Q: The target is a DNA-binding protein from Eubacteriales: MSKSEKLPENIKPEMIGEKRYVRISEGARRYSVSPNTFRMMAAEAHAIIHVRRIVLIDTKMIDEYLEAFREE

The starting design is an antibody Fv: VH: QVQLVQSGAEVKKPGASVKVSCKASGYSLKFSVFSWVRQAPGQGIEWMGWINLLDGLTNYAQKVQGRVTMTTDRSTSTAYMDLRSLRSDDTAVYYCARAKAAYLFGELVIIPISVWGQGTTVTVSS VL: DVVMTQSPLSLPVTLGQPASISCRSSQSLLDSDGDNLLNWFQQRPGQSPRRLIYKASNRSSGVPDRFSGSGSGTDFTLKISRVEAEDVGFYYCMQNFQGRYTFGGGTKVEIK

Backbone model:
Amino acid sequence: MSKSEKLPENIKPEMIGEKRYVRISEGARRYSVSPNTFRMMAAEAHAIIHVRRIVLIDTKMIDEYLEAFREE
Amino acid sequence: QVQLVQSGAEVKKPGASVKVSCKASGYSLKFSVFSWVRQAPGQGIEWMGWINLLDGLTNYAQKVQGRVTMTTDRSTSTAYMDLRSLRSDDTAVYYCARAKAAYLFGELVIIPISVWGQGTTVTVSS
Amino acid sequence: DVVMTQSPLSLPVTLGQPASISCRSSQSLLDSDGDNLLNWFQQRPGQSPRRLIYKASNRSSGVPDRFSGSGSGTDFTLKISRVEAEDVGFYYCMQNFQGRYTFGGGTKVEIK
Repeated sequence: MSKSEKLPENIKPEMIGEKRYVRISEGARRYSVSPNTFRMMAAEAHAIIHVRRIVLIDTKMIDEYLEAFREE
Repeated sequence: QVQLVQSGAEVKKPGASVKVSCKASGYSLKFSVFSWVRQAPGQGIEWMGWINLLDGLTNYAQKVQGRVTMTTDRSTSTAYMDLRSLRSDDTAVYYCARAKAAYLFGELVIIPISVWGQGTTVTVSS
Repeated sequence: DVVMTQSPLSLPVTLGQPASISCRSSQSLLDSDGDNLLNWFQQRPGQSPRRLIYKASNRSSGVPDRFSGSGSGTDFTLKISRVEAEDVGFYYCMQNFQGRYTFGGGTKVEIK
């Protein structure tokens, strides 16, 4: 029996963080790059996780990778 | 935010080796290149090389090629510089410096050095 | 490797007056993105170097606006618009073209 899908009153949607682990297509949309570019970024960031046949990208690793290019 | 602490002063005889360490602390150290430079008394700064923390790739200055080995320990975020066959003109203050660096489309992109260690005095005397 | 030639070697200045340091490279430092990969470092007496300017003209965080960099290709200049007592020390240009670094010979700035 499914329970109510309502969020508790004191938790708003923006308080629910974005997924840490995403598929390539999801990550490409979130980071505004092509899927091929995102795949390359994920490899270079060492962010790729294989769970059986599923490929997930750790976005914490993607964020750390992108910080390497930030100028002061 | 990022801090680099180097090992203590060394006194060596000609022909010996020295190994200087550089421990990094702070945020986002995974994507780092550690450069080593030296400054002889009353002289300018001379680049010796760098090592990429992530994959261990090195790039050595031609002047010290063959005498220097740079290594890292990723678990402690520590870089090492080993200089062999010491001569009196190797007497200098040795600095480590950290630059942010990561691969982009297969090329290593290095942001210019922004953080320096405190320096390690190495004296080579007979 | 790229050779960096810096002048003058010594620069005595009067407090409150401008100072100008020149740096010339043996080859162009302009990369494919249009950036000049030339940096300026300050080394105060007894201290480690710190970066003042990157990509020829961008001030690093916390660097006073009296410091400015200019130039392109092979000729670069660091200017201090009004020298203060804390600006005493050595100044070095450094290129990082293609991931290999070379430094200029340095310029000693001192108050006369």

Where do they meet?

A: On a mostly helical surface, with CDR-H3 around Tyr65 and Phe69 and several side chains facing the acidic tail, Glu71 and Glu72. All structures and outcomes here are model predictions, not measurements. H: and L: mark the antibody's heavy and light chains, numbered sequentially; unprefixed residues are the target's. The parent is the best design so far.

Q: How does H:alanine 102 to valine with H:serine 114 to glycine stack up against the parent on predicted binding?

A: Far behind it. H:Ala102 sits against Tyr65 and Phe69, and H:Ser114 hydrogen-bonds to Glu72. The variant has no reliable pose, so crowding by valine is only a guess.

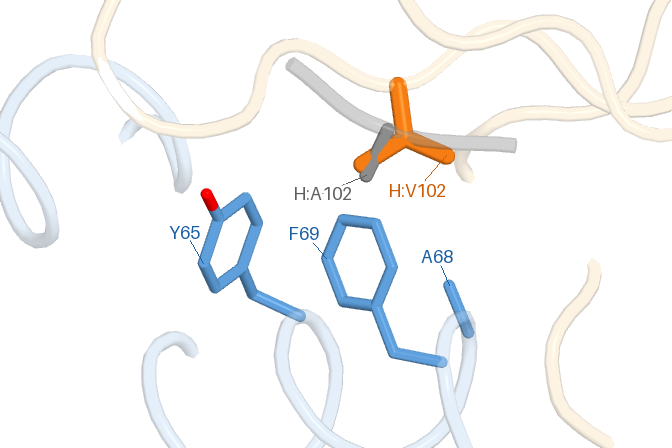
H:alanine 102 to valine beside Tyr65, Ala68 and Phe69, with the old side chain gray, the new orange and the target blue. Each close-up shows one of several predicted models, with close polar atoms joined by dashes; some don't hold up in repeat predictions, and the text doesn't count them.

Q: Do H:lysine 100 to arginine and H:leucine 104 to proline improve predicted recognition?

A: No, it worsens sharply. The lysine hydrogen-bonds to the backbone of Glu67 and Arg70, and the leucine touches Phe69. The model cannot place this variant with confidence. Arginine may fit poorly, or proline may distort CDR-H3.

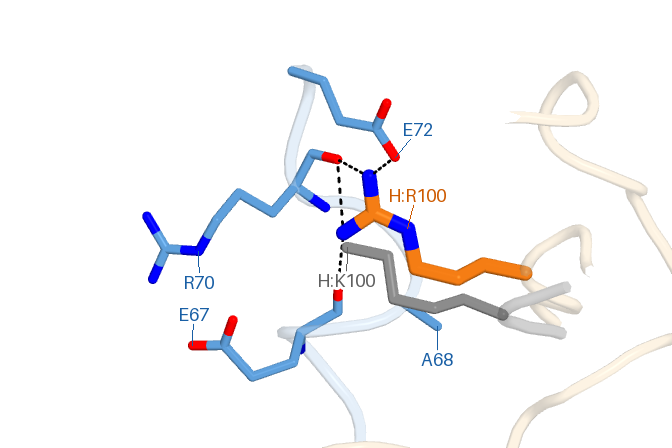
H:lysine 100 to arginine near Glu67, Ala68, Arg70 and Glu72.

Q: True or false: H:serine 28 to tyrosine with H:tyrosine 103 to lysine changes predicted binding very little.

A: True, so the parent stays. H:Tyr28 rests on Glu64 and Glu67, where serine only grazed Glu64. H:Lys103 keeps the Glu44 contact and the backbone hydrogen bond to Tyr65, but H:Phe105 and H:Gly106 lose their backbone bonds to Glu44. Gains and losses may cancel.

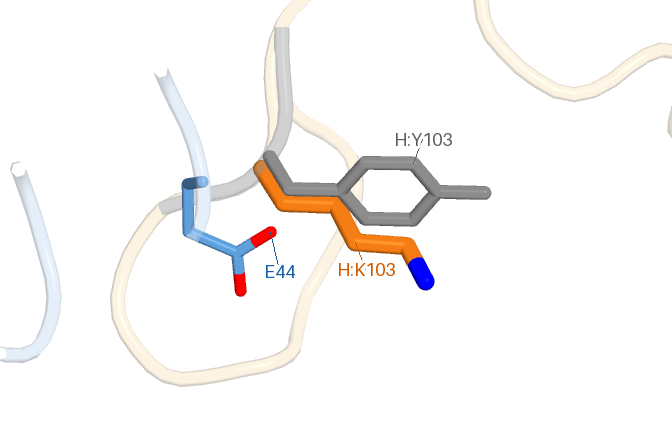
H:tyrosine 103 to lysine beside Glu44.

Q: Does H:leucine 104 to phenylalanine make a better binder in the model?

A: Yes, a far better one, and it becomes the parent. Leucine reaches only Phe69, while the ring also meets Thr37 and Met40. Covering more of this largely nonpolar patch apparently outweighs losing two backbone bonds to Glu44 and H:Phe31's contact with Ala45.

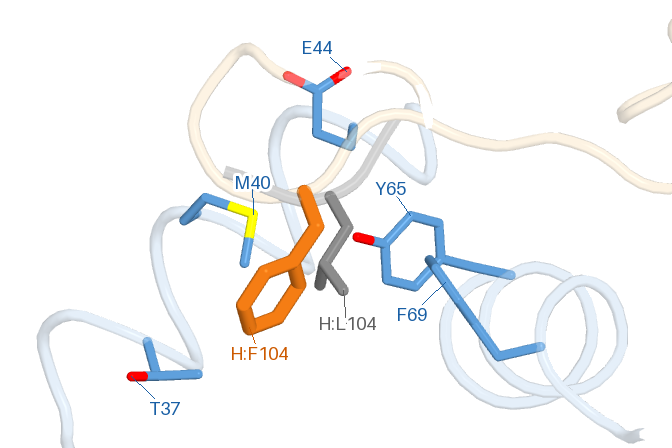
H:leucine 104 to phenylalanine among Thr37, Met40, Glu44, Tyr65 and Phe69.

Q: How does H:leucine 53 to tyrosine with H:phenylalanine 104 to leucine compare on predicted binding?

A: Far behind the parent. H:104 gives up Thr37 and Met40, and added backbone bonds to Glu44 and Glu72 do not compensate. Neither residue at H:53, in CDR-H2, steadily touches the target, so given the previous trial, the missing ring is the likely cause.

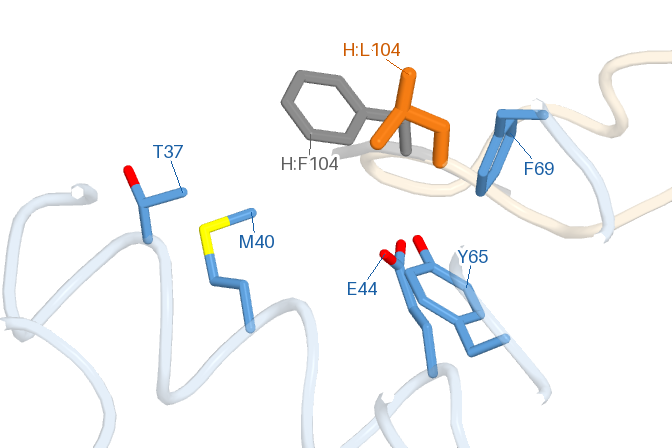
H:phenylalanine 104 to leucine among Thr37, Met40, Glu44, Tyr65 and Phe69.

Q: Does H:leucine 54 to glycine improve predicted recognition?

A: No, it is about the same, and the parent stays. This CDR-H2 leucine only brushes His46, so removing it seems to cost little. Meanwhile, L:Arg51 replaces L:Lys55 as Glu71's salt-bridge partner.

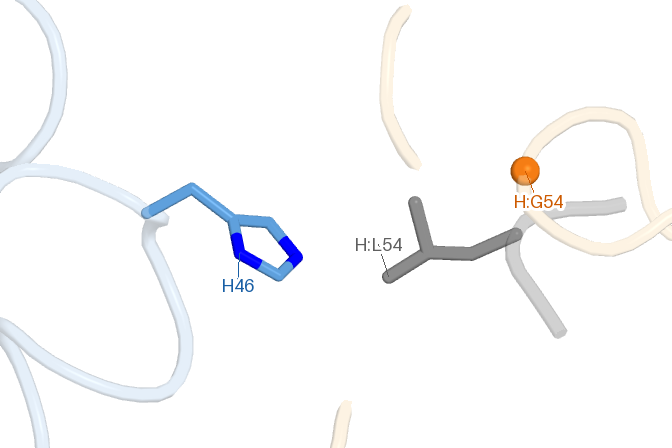
H:leucine 54 to glycine near His46.

Q: True or false: H:phenylalanine 31 to tyrosine with H:glutamate 107 to lysine leaves predicted binding nearly unchanged.

A: False; it improves, and both mutations carry forward. Either ring, in CDR-H1, lies against Glu64, Tyr65 and Ala68. Nearby, H:Lys30 gains a salt bridge to Glu64, and H:Ser28 reaches Glu67. H:107 makes no steady contact before or after, though a positive charge may suit this acidic site. Neither mutation can be credited alone.

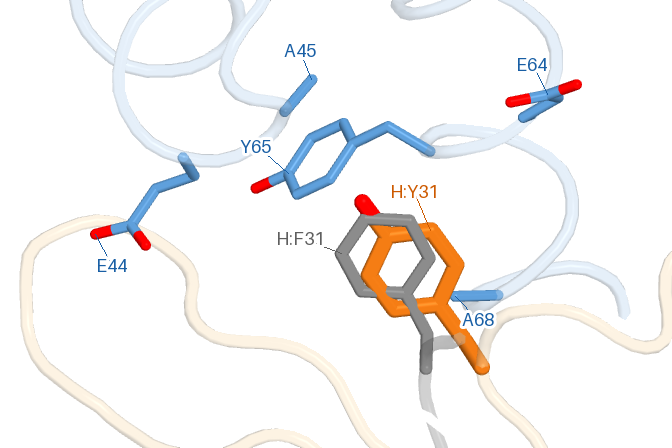
H:phenylalanine 31 to tyrosine near Glu44, Ala45, Glu64, Tyr65 and Ala68.

Q: Do H:phenylalanine 105 to tryptophan and H:isoleucine 111 to leucine make a better predicted binder?

A: Yes, and this is the new parent. The larger ring keeps Thr37 and Met40 and adds Asn36, while leucine, like isoleucine, touches Phe69 and Glu71. H:Gly106 regains its bond to Glu44, though H:Phe104 leaves Thr37 and CDR-H1 sheds some packing. Tryptophan's reach may help, but the trial does not separate the mutations.

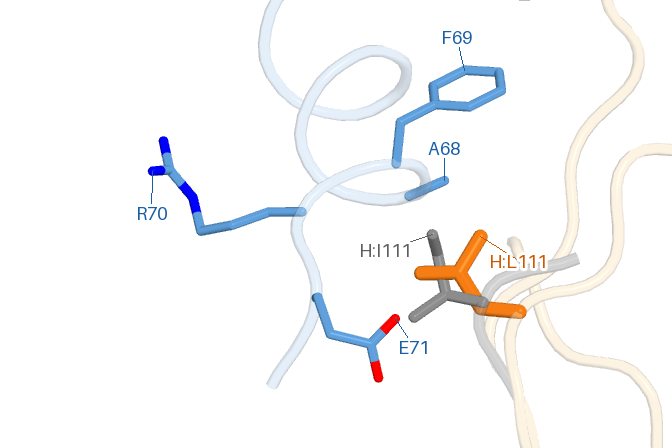
H:isoleucine 111 to leucine beside Ala68, Phe69, Arg70 and Glu71.

Q: Where does H:lysine 100 to leucine with H:alanine 102 to valine stand on predicted binding?

A: Far behind the parent, with no dependable pose. Leucine cannot supply the lysine's hydrogen bonds or the salt bridge it now makes to Glu72. Valine again adds bulk beside Tyr65 and Phe69. Either could be responsible.

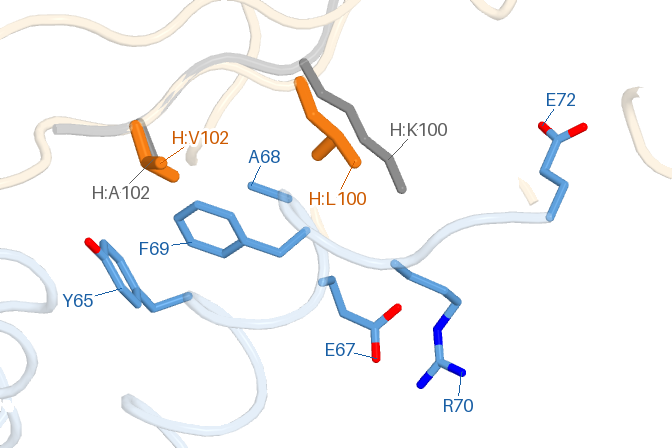
H:lysine 100 to leucine and H:alanine 102 to valine near Tyr65, Ala68, Phe69 and Glu72.

Q: Do H:tyrosine 31 to methionine and H:valine 109 to leucine improve predicted recognition?

A: No, it falls steeply. Methionine keeps Tyr65 and finds Ala45 but leaves Glu64 and Ala68, and H:Lys30 loses its salt bridge. H:Leu109, though larger than valine, only skims Phe69. Both changes seem to loosen the fit.

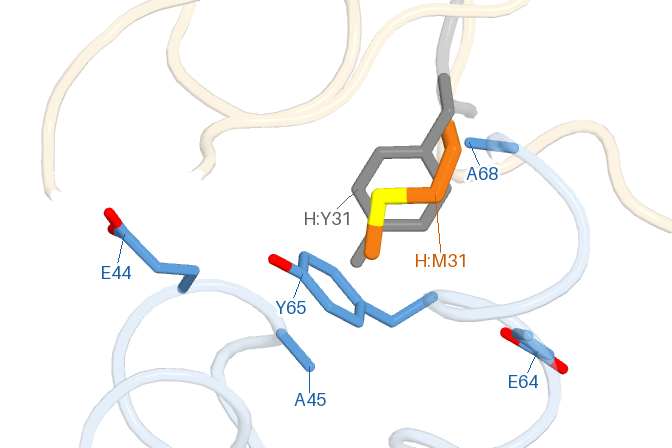
H:tyrosine 31 to methionine near Glu44, Ala45, Glu64, Tyr65 and Ala68.

Q: True or false: H:phenylalanine 104 to isoleucine with H:leucine 111 to tryptophan hardly alters predicted binding.

A: False; it deteriorates greatly. Both positions keep Phe69, but H:104 loses Met40 and H:111 loses Glu71. H:Val109 also comes off Phe69. Isoleucine seems to lack the ring's reach, as leucine did at H:104, and tryptophan may crowd its neighbors.

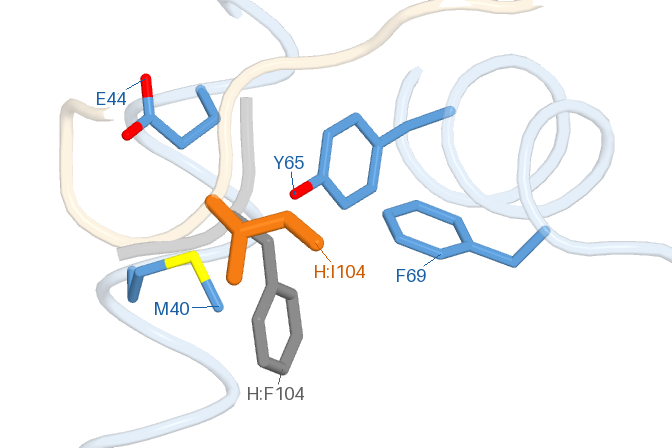
H:phenylalanine 104 to isoleucine among Met40, Glu44, Tyr65 and Phe69.

Q: Does H:tyrosine 31 to aspartate make a better binder in the model?

A: No, a far worse one. Aspartate touches only Ala68, giving up Glu64 and Tyr65, and the H:Lys30 salt bridge to Glu64 disappears. A short, negative side chain probably both underfills the space and repels that glutamate.

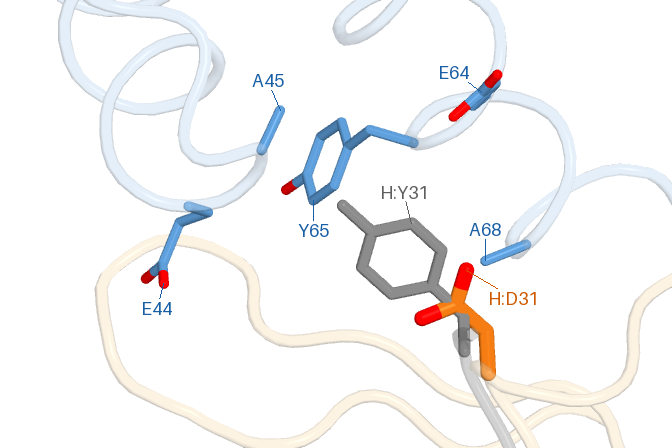
H:tyrosine 31 to aspartate near Glu44, Ala45, Glu64, Tyr65 and Ala68.

Q: How does H:leucine 111 to tyrosine fare against the parent on predicted binding?

A: Behind it. Like tryptophan, tyrosine holds Phe69 but loses Glu71. The tail changes partners: H:Arg98 and H:Lys100 lose their salt bridges to Glu72, while L:Arg51 bridges to Glu72 and L:Lys55 to Glu71. A ring here may be too bulky to leave the tail in place.

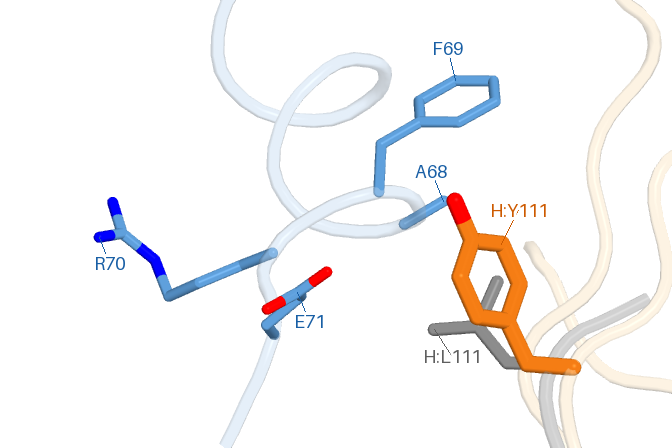
H:leucine 111 to tyrosine beside Ala68, Phe69, Arg70 and Glu71.

Q: Do H:arginine 98 to histidine and H:serine 114 to tyrosine improve predicted recognition?

A: No, it is essentially unaffected, and the parent stays. Histidine drops the salt bridge to Glu72, and tyrosine leans on that residue where serine hydrogen-bonded. The packing may compensate, or these polar contacts at the end of the chain may be worth little.

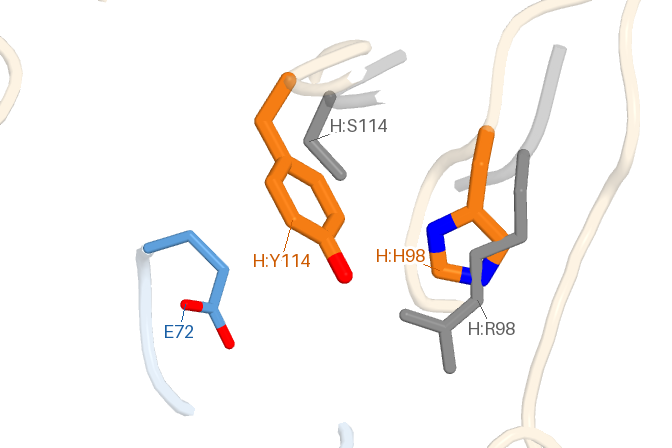
H:serine 114 to tyrosine and H:arginine 98 to histidine near Glu72.

Q: True or false: H:lysine 100 to valine makes little difference to predicted binding.

A: False; it deteriorates sharply. Valine keeps only Ala68, losing the hydrogen bonds to the Glu67 and Arg70 backbone and all contact with Glu72. H:Ala102 also leaves Tyr65, and H:Leu111 leaves Phe69. Lysine's amine probably caps the helix end, where backbone carbonyls lack partners, and steadies the surrounding loop.

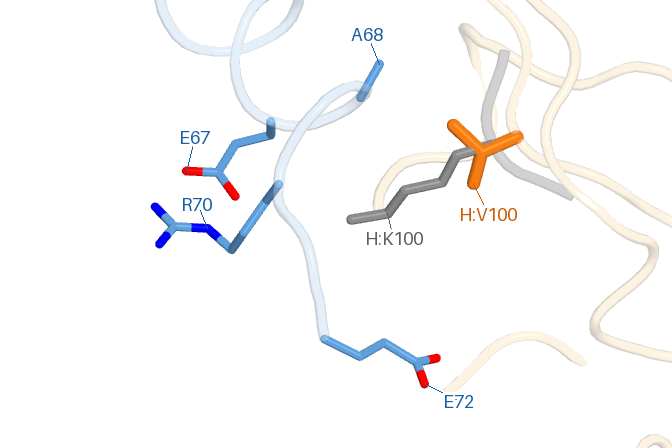
H:lysine 100 to valine near Glu67, Ala68, Arg70 and Glu72.

Q: Do H:tyrosine 31 to arginine and H:tyrosine 103 to glutamine make a better predicted binder?

A: No, a much worse one. The tyrosines cover Glu64, Tyr65, Ala68 and Glu44, and the variant yields no trustworthy pose. Since lysine appeared tolerable at H:103, losing the H:31 ring is the likelier cause, though that is unproven.

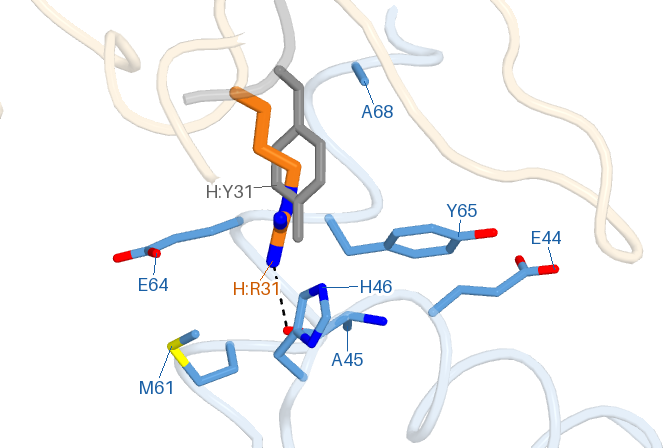
H:tyrosine 31 to arginine near Glu44, Ala45, Glu64, Tyr65 and Ala68.

Q: Which design comes out best overall?

A: The one from the eighth trial, carrying H:Tyr31, H:Phe104, H:Trp105, H:Lys107 and H:Leu111. It has a confidently modelled interface and is predicted to bind far better than the start.

Its sequence is: VH: QVQLVQSGAEVKKPGASVKVSCKASGYSLKYSVFSWVRQAPGQGIEWMGWINLLDGLTNYAQKVQGRVTMTTDRSTSTAYMDLRSLRSDDTAVYYCARAKAAYFWGKLVILPISVWGQGTTVTVSS VL: DVVMTQSPLSLPVTLGQPASISCRSSQSLLDSDGDNLLNWFQQRPGQSPRRLIYKASNRSSGVPDRFSGSGSGTDFTLKISRVEAEDVGFYYCMQNFQGRYTFGGGTKVEIK

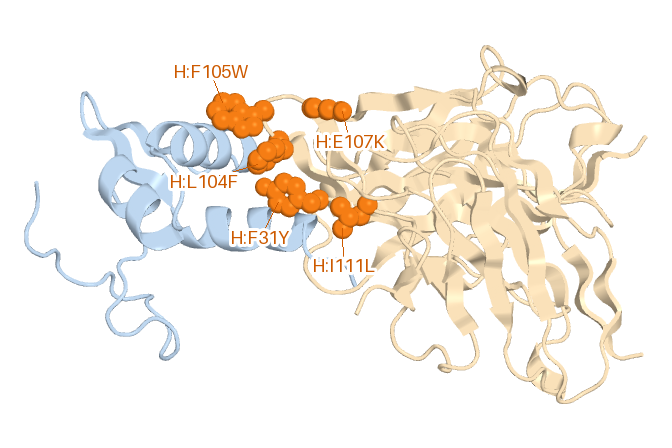
The final complex, with the target pale blue, the binder pale orange and side chains that differ from the start as orange spheres.

Q: What does this target want from a binder?

A: The predictions favor aromatic rings on its helices: phenylalanine at H:104 spanning Met40 and Phe69, and tyrosine or phenylalanine at H:31 over Glu64, Tyr65 and Ala68. Tryptophan at H:105 suits the surface formed by Asn36, Thr37 and Met40, although its own contribution is not isolated.

They also favor lysine at H:100 to meet the backbone of Glu67 and Arg70, and modest aliphatic side chains around Phe69: alanine at H:102, valine at H:109, and leucine or isoleucine at H:111. The evidence for H:102 and H:109 comes only from paired mutations. Positive charge nearby complements the glutamates, but the tail's salt bridges often swap partners, and H:54, H:98 and H:114 look more forgiving.

The changes to avoid, on these predictions, are removing the ring at H:31 or H:104, putting an acid beside Glu64, replacing H:Lys100, and placing a bulky aromatic at H:111.